Biochemist: Which surface of the target, acylphosphatase from Serratia proteamaculans, does this antibody Fv cover?

Structural biologist: It lies across several beta strands, beside a helix. The structures, and every gain, loss or unchanged result, are computed estimates rather than measurements.

Biochemist: The target sequence is: MTQVCIAAYVYGVVQGVGFRYNTQHQATALGLSGYARNLDDGSVEVLACGEQPQVDKLVEWLKNGGPRSARVDRVLVEPRGAADFQGFSIRY

The starting antibody is: VH: QVQLVQSGAEVKKPGSSVKVSCKASGGSIKYDAISWVRQAPGQGLEYLGYILLVRNKRNYNEKFKGRVTITADKSTSTAYMELSSLRSEDTAVYYCARGEPMFVHPYGSMDVWGQGTMVTVSS VL: DVVMTQSPLSLPVTLGQPASISCRSSQSLLDIFGKNQLNWFQQRPGQSPRRLIYKASNRASGVPDRFSGSGSGTDFTLKISRVEAEDVGVYYCMQSVQSPVTFGQGTKLEIK

Predicted complex (target, then binder):
Amino acid sequence: MTQVCIAAYVYGVVQGVGFRYNTQHQATALGLSGYARNLDDGSVEVLACGEQPQVDKLVEWLKNGGPRSARVDRVLVEPRGAADFQGFSIRY
Amino acid sequence: QVQLVQSGAEVKKPGSSVKVSCKASGGSIKYDAISWVRQAPGQGLEYLGYILLVRNKRNYNEKFKGRVTITADKSTSTAYMELSSLRSEDTAVYYCARGEPMFVHPYGSMDVWGQGTMVTVSS
Amino acid sequence: DVVMTQSPLSLPVTLGQPASISCRSSQSLLDIFGKNQLNWFQQRPGQSPRRLIYKASNRASGVPDRFSGSGSGTDFTLKISRVEAEDVGVYYCMQSVQSPVTFGQGTKLEIK
């Protein structure tokens, strides 16, 4: 099974609104591994690894606004090399 | 609609430096990559590098890495390209363009171009 | 560096006839998402480049449907179904899968 990994940088009103928790739930339901982490610039870093179609679904969910509690202004996606994470966690 | 407006033409002597500005109007470039491309008279297009300020990332074509510096000022929505140690072969039109970062990205690149800045290097 | 090779470099065409421009890359342009990161640009005389096609086959906003792109991996084609006088200029392919970004040599389209 070929995995792909990406980092998505989500900008907007995305910290302090349950964004990482909702992203974890969404990513877990899609069978993705990785993490979500608040960054110092107010963005959230979402690193997701898994099957291409499932990664694409997560990215589309983020671009479409993510959870209702957030306002997503932009999602920037960068490729990452393959990595093996245990589940999808929230990081500090 | 975002437009990119570049600084005016420059005539420079060999060995000097030039700094070209690229100002966004009608919108924000906060989340965009700004790339620099040049074109010598009658020649093709050559990539210099880009800046993505929101991620604090810069990338330079290795051919120019020692001579080119790309910066941006978020507050004025302006990007800058400085080329040092100028030679006659640096005579070209220099363009800025808005687009996604040059490492793999799912969105298109260089969809808005500035009008170009002619830089002439002669004795 | 990824080498981008265009052919022909000069393309005289009778008004109203089709035109075809080839672009070949020294390496695959498929990214990790399976998308071909190949772009086509048009530069009319005295103007800045204008994007025509992105991801090999997607027409940019405002580009007439007589322009189409095709291909995958290393071989790509830009087609103009009926050449019009306004199509005069130089056409470039560009890859954005690897740094540095690289362009083809350009194809000069002229009305003969």

Numbering runs sequentially along each chain. Antibody residues are labelled heavy or light, and unlabelled residues belong to the target. What comes of heavy E to N at position 100, P to G at 101 and F to Y at 103?

Structural biologist: Only the phenylalanine has a steady contact, with P79. The predicted effect is slightly positive, making this the working design. Heavy Y103 rests against K63 and forms a backbone hydrogen bond with V77, while heavy N100 and G101 graze R74 and L76. Backbone pairing may help, but no edit is isolated.

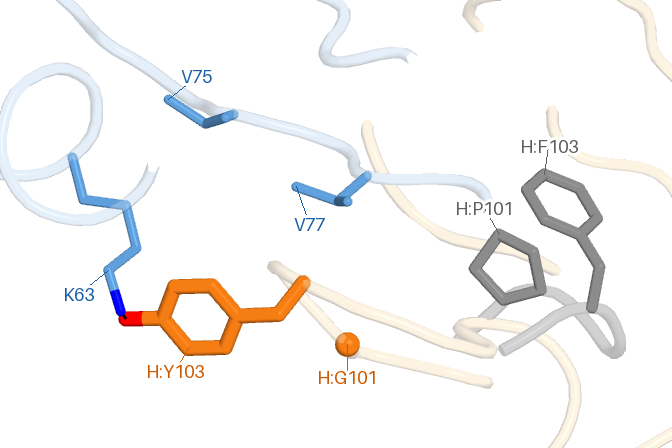
Heavy F to Y at 103 and P to G at 101 near K63, V75 and V77, with old side chains gray, new ones orange and target residues blue. Only one of the repeated predictions is pictured each time, with dashes for its possible hydrogen bonds; a bond that most other predictions lack is treated as absent in the text.

Biochemist: What about heavy M to E at position 102 and H to D at 105?

Structural biologist: The methionine lies against R74, and the histidine has no steady partner. The predicted effect is neutral, so the working design stays. Heavy E102 forms a salt bridge with K63, while heavy D105 finds no partner. Lost light-chain contacts may offset the bridge.

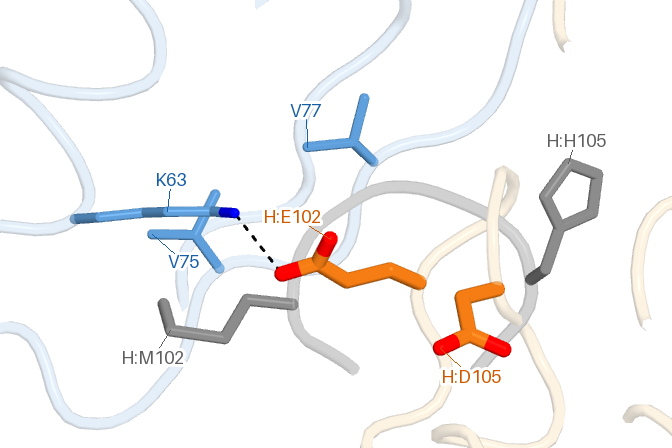
Heavy M to E at 102 and H to D at 105, with K63, V75 and V77.

Biochemist: And heavy G to Y at position 101 with light I to T at 32?

Structural biologist: The glycine grazes L76; the isoleucine touches P79 and has a backbone hydrogen bond with Q52. Here the predicted effect is negative. Heavy Y101 reaches R74 and L76, and light T32 keeps Q52 but loses P79. Losing either loop flexibility or nonpolar contact could be responsible.

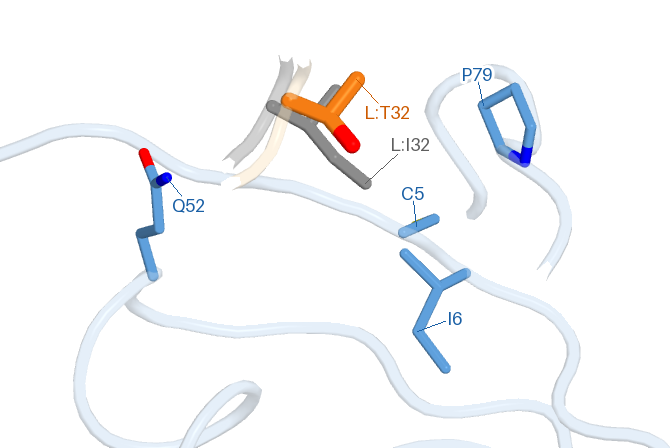
Light I to T at 32, with I6, Q52 and P79.

Biochemist: How about heavy D to Y at position 32, V to L at 54 and M to Q at 102?

Structural biologist: The aspartate forms a salt bridge with R74, the valine touches Y11, and the methionine touches R74. The predicted effect is strongly negative. No reliable placement emerges, so contacts cannot explain why.

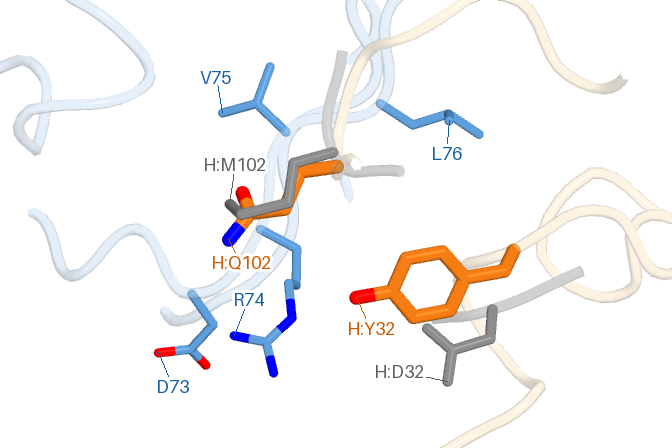
Heavy M to Q at 102 and D to Y at 32, with D73 through L76.

Biochemist: What does heavy M to E at position 102 do alone?

Structural biologist: Replacing the methionine that touches R74 has a neutral predicted effect, and the edit is set aside. Heavy E102 bridges to K63 and pairs with the V77 backbone. Backbone hydrogen bonds to R74 and Q52 disappear elsewhere, perhaps cancelling the gain.

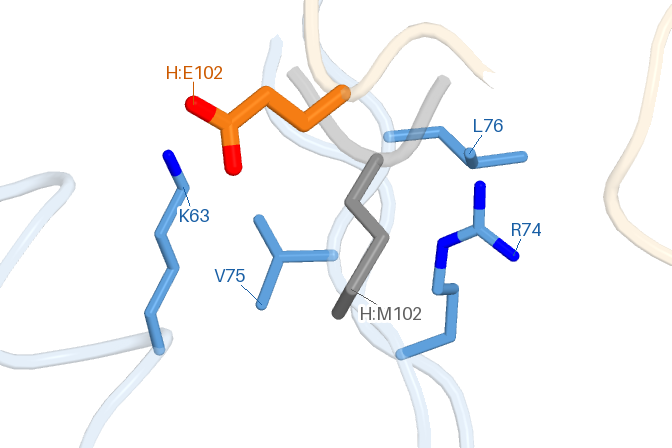
Heavy M to E at 102, with K63 and R74.

Biochemist: And heavy Y to P at position 107?

Structural biologist: The tyrosine has no lasting target contact. The predicted effect is positive, and the edit joins the working design. Proline has no contact either, but heavy N100 gains a backbone hydrogen bond with R74, and heavy M102 reaches V59 and V75. Proline restricts the backbone and may hold the loop in a useful shape.

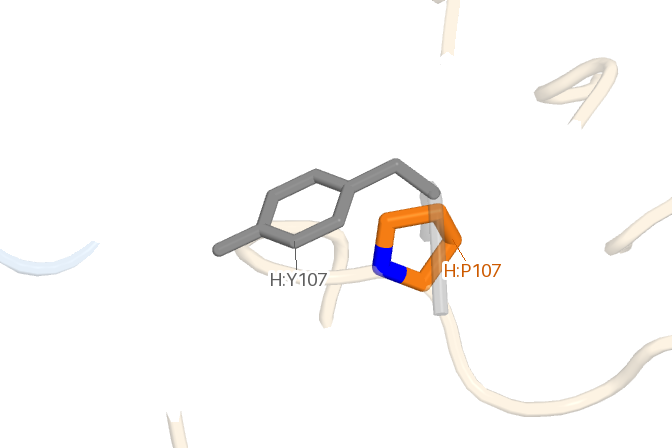
Heavy Y to P at 107, with no target residue near enough to draw.

Biochemist: What follows from heavy Y to V at position 31 and R to L at 55?

Structural biologist: The tyrosine lies against Y11 and R74, with a backbone hydrogen bond to the latter. The arginine touches Y9 and bridges to E78, though it sits near the like-charged R80. A strongly negative effect is predicted, with no dependable pose. Both edits shorten contacting side chains, so either could be costly.

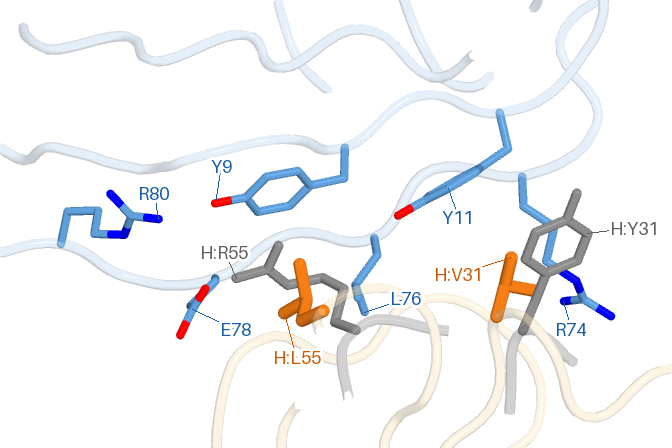
Heavy Y to V at 31 and R to L at 55, with Y9, Y11, R74 and E78.

Biochemist: What about heavy D to Q at position 32 with light F to L at 33?

Structural biologist: The aspartate bridges to R74, and the phenylalanine touches V55, D56 and V77. The predicted effect is positive, so both edits carry forward. Heavy Q32 only brushes R74, while light L33 settles against V55, D56 and V59, and light K35 gains a salt bridge with D56. Leucine may fit the helix better, although the edits share the credit.

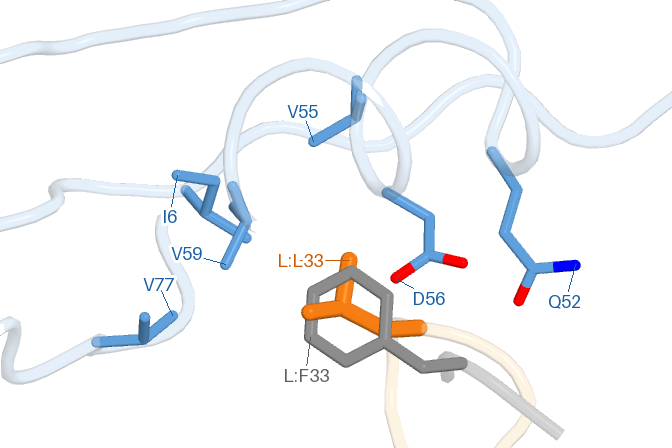
Light F to L at 33, with V55, D56, V59 and V77.

Biochemist: And light K to R at position 35?

Structural biologist: The lysine pairs with D56. The predicted effect is negative. Arginine bridges to both D56 and E60, but heavy V104 loses its V77 backbone bond and E78 contact, and light L33 leaves V55. The extra bridge may pull the antibody from a better fit.

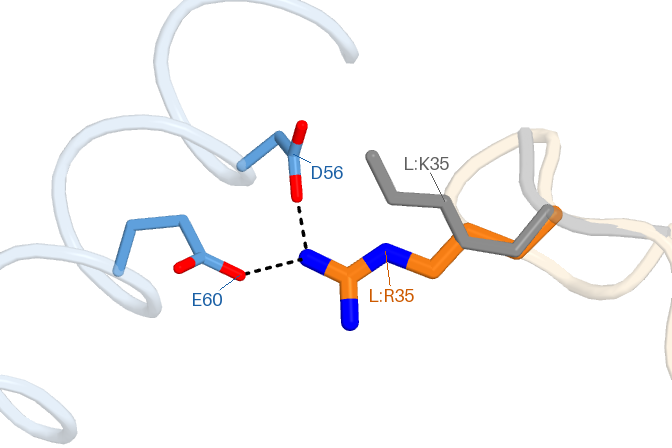
Light K to R at 35, with D56 and E60.

Biochemist: How do heavy L to M at position 52 and V to G at 104 fare?

Structural biologist: The leucine skims L76; the valine pairs with the V77 backbone and touches E78. The predicted effect is large and negative, and the placement is uncertain. Glycine might loosen the paired segment, but methionine's part is unknown.

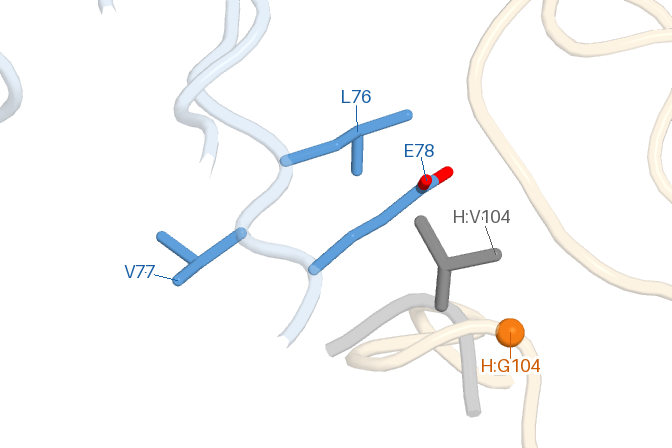
Heavy V to G at 104, with L76, V77 and E78.

Biochemist: What about heavy Y to F at position 103?

Structural biologist: The tyrosine rests on V77. Removing its hydroxyl has a slightly negative predicted effect. Phenylalanine touches K63 and V77, but heavy M102 and V104 lose their backbone bonds with V77, the methionine pairing with V75 instead. That shifted pairing may be less favorable.

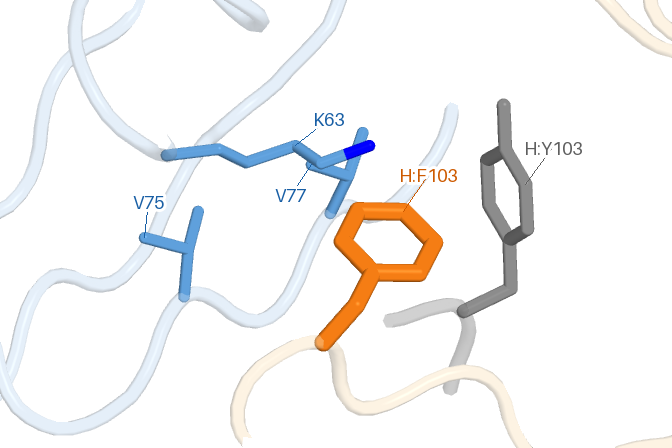
Heavy Y to F at 103, with K63, V75 and V77.

Biochemist: Suppose that edit comes with heavy Q to D at position 32 and light L to F at 33?

Structural biologist: The tyrosine touches V77, the glutamine brushes R74, and the leucine covers V55, D56 and V59. The predicted effect is negative. Heavy F103 keeps V77 and heavy D32 regains the R74 bridge, while light F33 trades V59 for a backbone bond with Q52. Heavy V104 again loses its V77 pairing, which may outweigh the bridge.

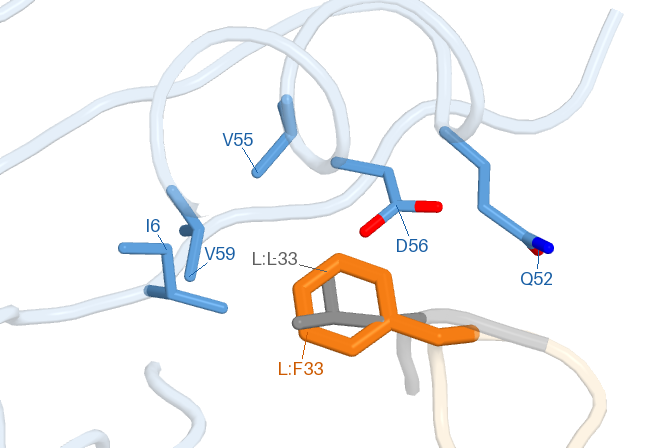
Light L to F at 33, with Q52, V55, D56 and V59.

Biochemist: And heavy Y to E at position 31 with G to I at 101?

Structural biologist: The tyrosine contacts Y11 and R74, and the glycine just reaches L76. The prediction is strongly negative, without a trustworthy pose. Losing the aromatic ring or crowding the loop could each explain it.

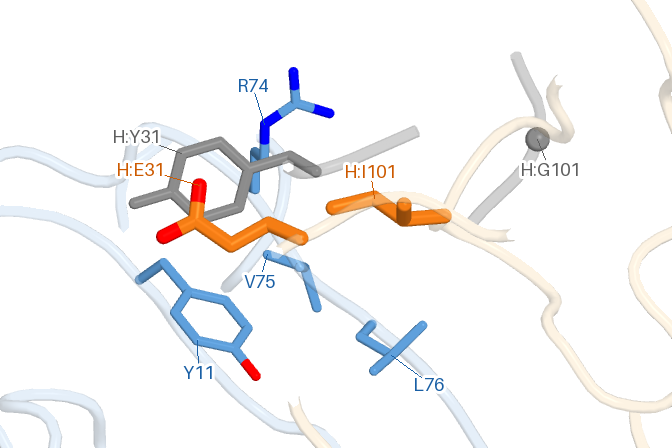
Heavy Y to E at 31 and G to I at 101, with Y11, R74 and L76.

Biochemist: What does heavy L to Y at position 52 do?

Structural biologist: The leucine makes only glancing contact with L76. The predicted effect is negative. Tyrosine lies against L76 and hydrogen-bonds to R74, but light L33 loses D56 and V59. The larger ring may tilt the antibody away from the helix.

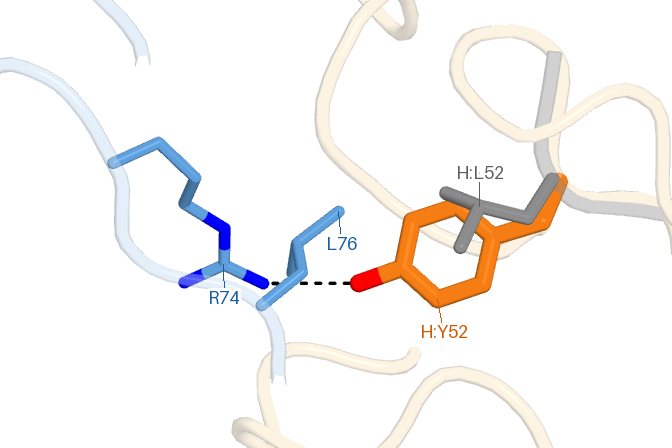
Heavy L to Y at 52, with R74 and L76.

Biochemist: How about heavy G to S at position 108 with light L to F at 33?

Structural biologist: The glycine has no steady partner, and the leucine touches V55, D56 and V59. This design's predicted effect is strongly negative. Serine finds no partner, light F33 lacks the V55 contact, and light I32 loses V4 and I6. Poorer light-chain fit or an altered heavy loop may contribute, though the contacts hardly explain so large a drop.

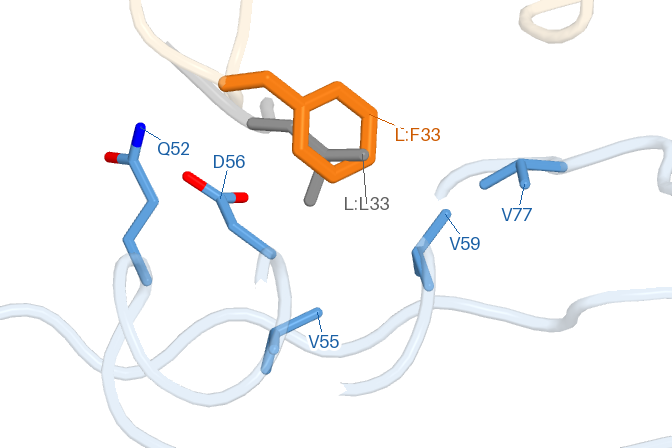
Light L to F at 33, with V55, D56 and V59.

Biochemist: And heavy N to W at position 100 with M to Q at 102?

Structural biologist: The asparagine grazes R74; the methionine touches V59 and V77 and pairs with the V77 backbone. The predicted effect is positive, and both edits are kept. Heavy W100 lies against R74, while heavy Q102 retains the pairing and hydrogen-bonds to K63. An aromatic face suits arginine and an amide suits lysine, so either may help.

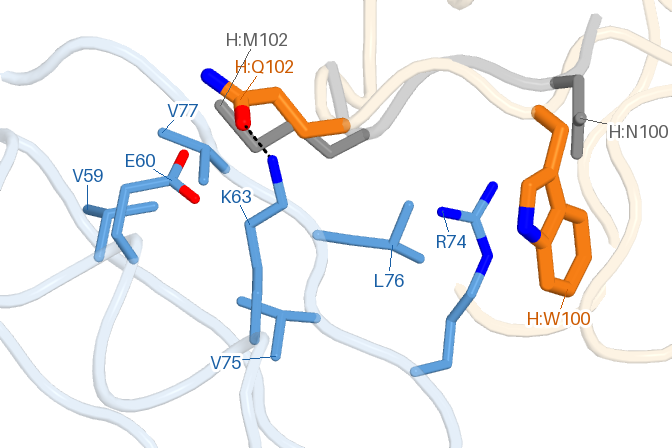
Heavy N to W at 100 and M to Q at 102, with V59, K63, R74 and V77.

Biochemist: Which design is best overall?

Structural biologist: That one, with a confidently modelled interface and a strongly positive predicted effect relative to the start. It carries heavy Q32, W100, G101, Q102, Y103 and P107, plus light L33. Its sequence is: VH: QVQLVQSGAEVKKPGSSVKVSCKASGGSIKYQAISWVRQAPGQGLEYLGYILLVRNKRNYNEKFKGRVTITADKSTSTAYMELSSLRSEDTAVYYCARGWGQYVHPPGSMDVWGQGTMVTVSS VL: DVVMTQSPLSLPVTLGQPASISCRSSQSLLDILGKNQLNWFQQRPGQSPRRLIYKASNRASGVPDRFSGSGSGTDFTLKISRVEAEDVGVYYCMQSVQSPVTFGQGTKLEIK

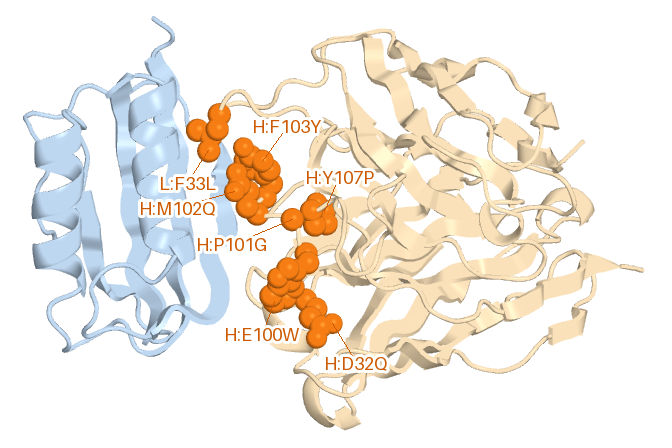
The whole final complex, target pale blue and antibody pale orange, with side chains that differ from the start as orange spheres.

Biochemist: So what does this target want from a binder?

Structural biologist: The predictions favor a heavy loop whose backbone pairs with V77 through positions 102 and 104. In the best design it has an aromatic at heavy 100 against R74, glycine at 101, an amide at 102 for K63, tyrosine at 103, valine at 104 and proline at 107. Heavy Y31 and V54 cover Y11, and heavy R55 meets Y9. On the light chain, aliphatic side chains suit position 32, against V4, I6 and P79, and position 33, against the helix, with lysine at 35 for D56. Several of these preferences rest on grouped edits.

The predictions disfavor tyrosine at heavy 52, arginine at light 35, and the combinations that remove heavy Y31 or restore light F33. Above all, they argue against adding a salt bridge or hydrogen bond at the expense of the V77 pairing or the fit against the helix.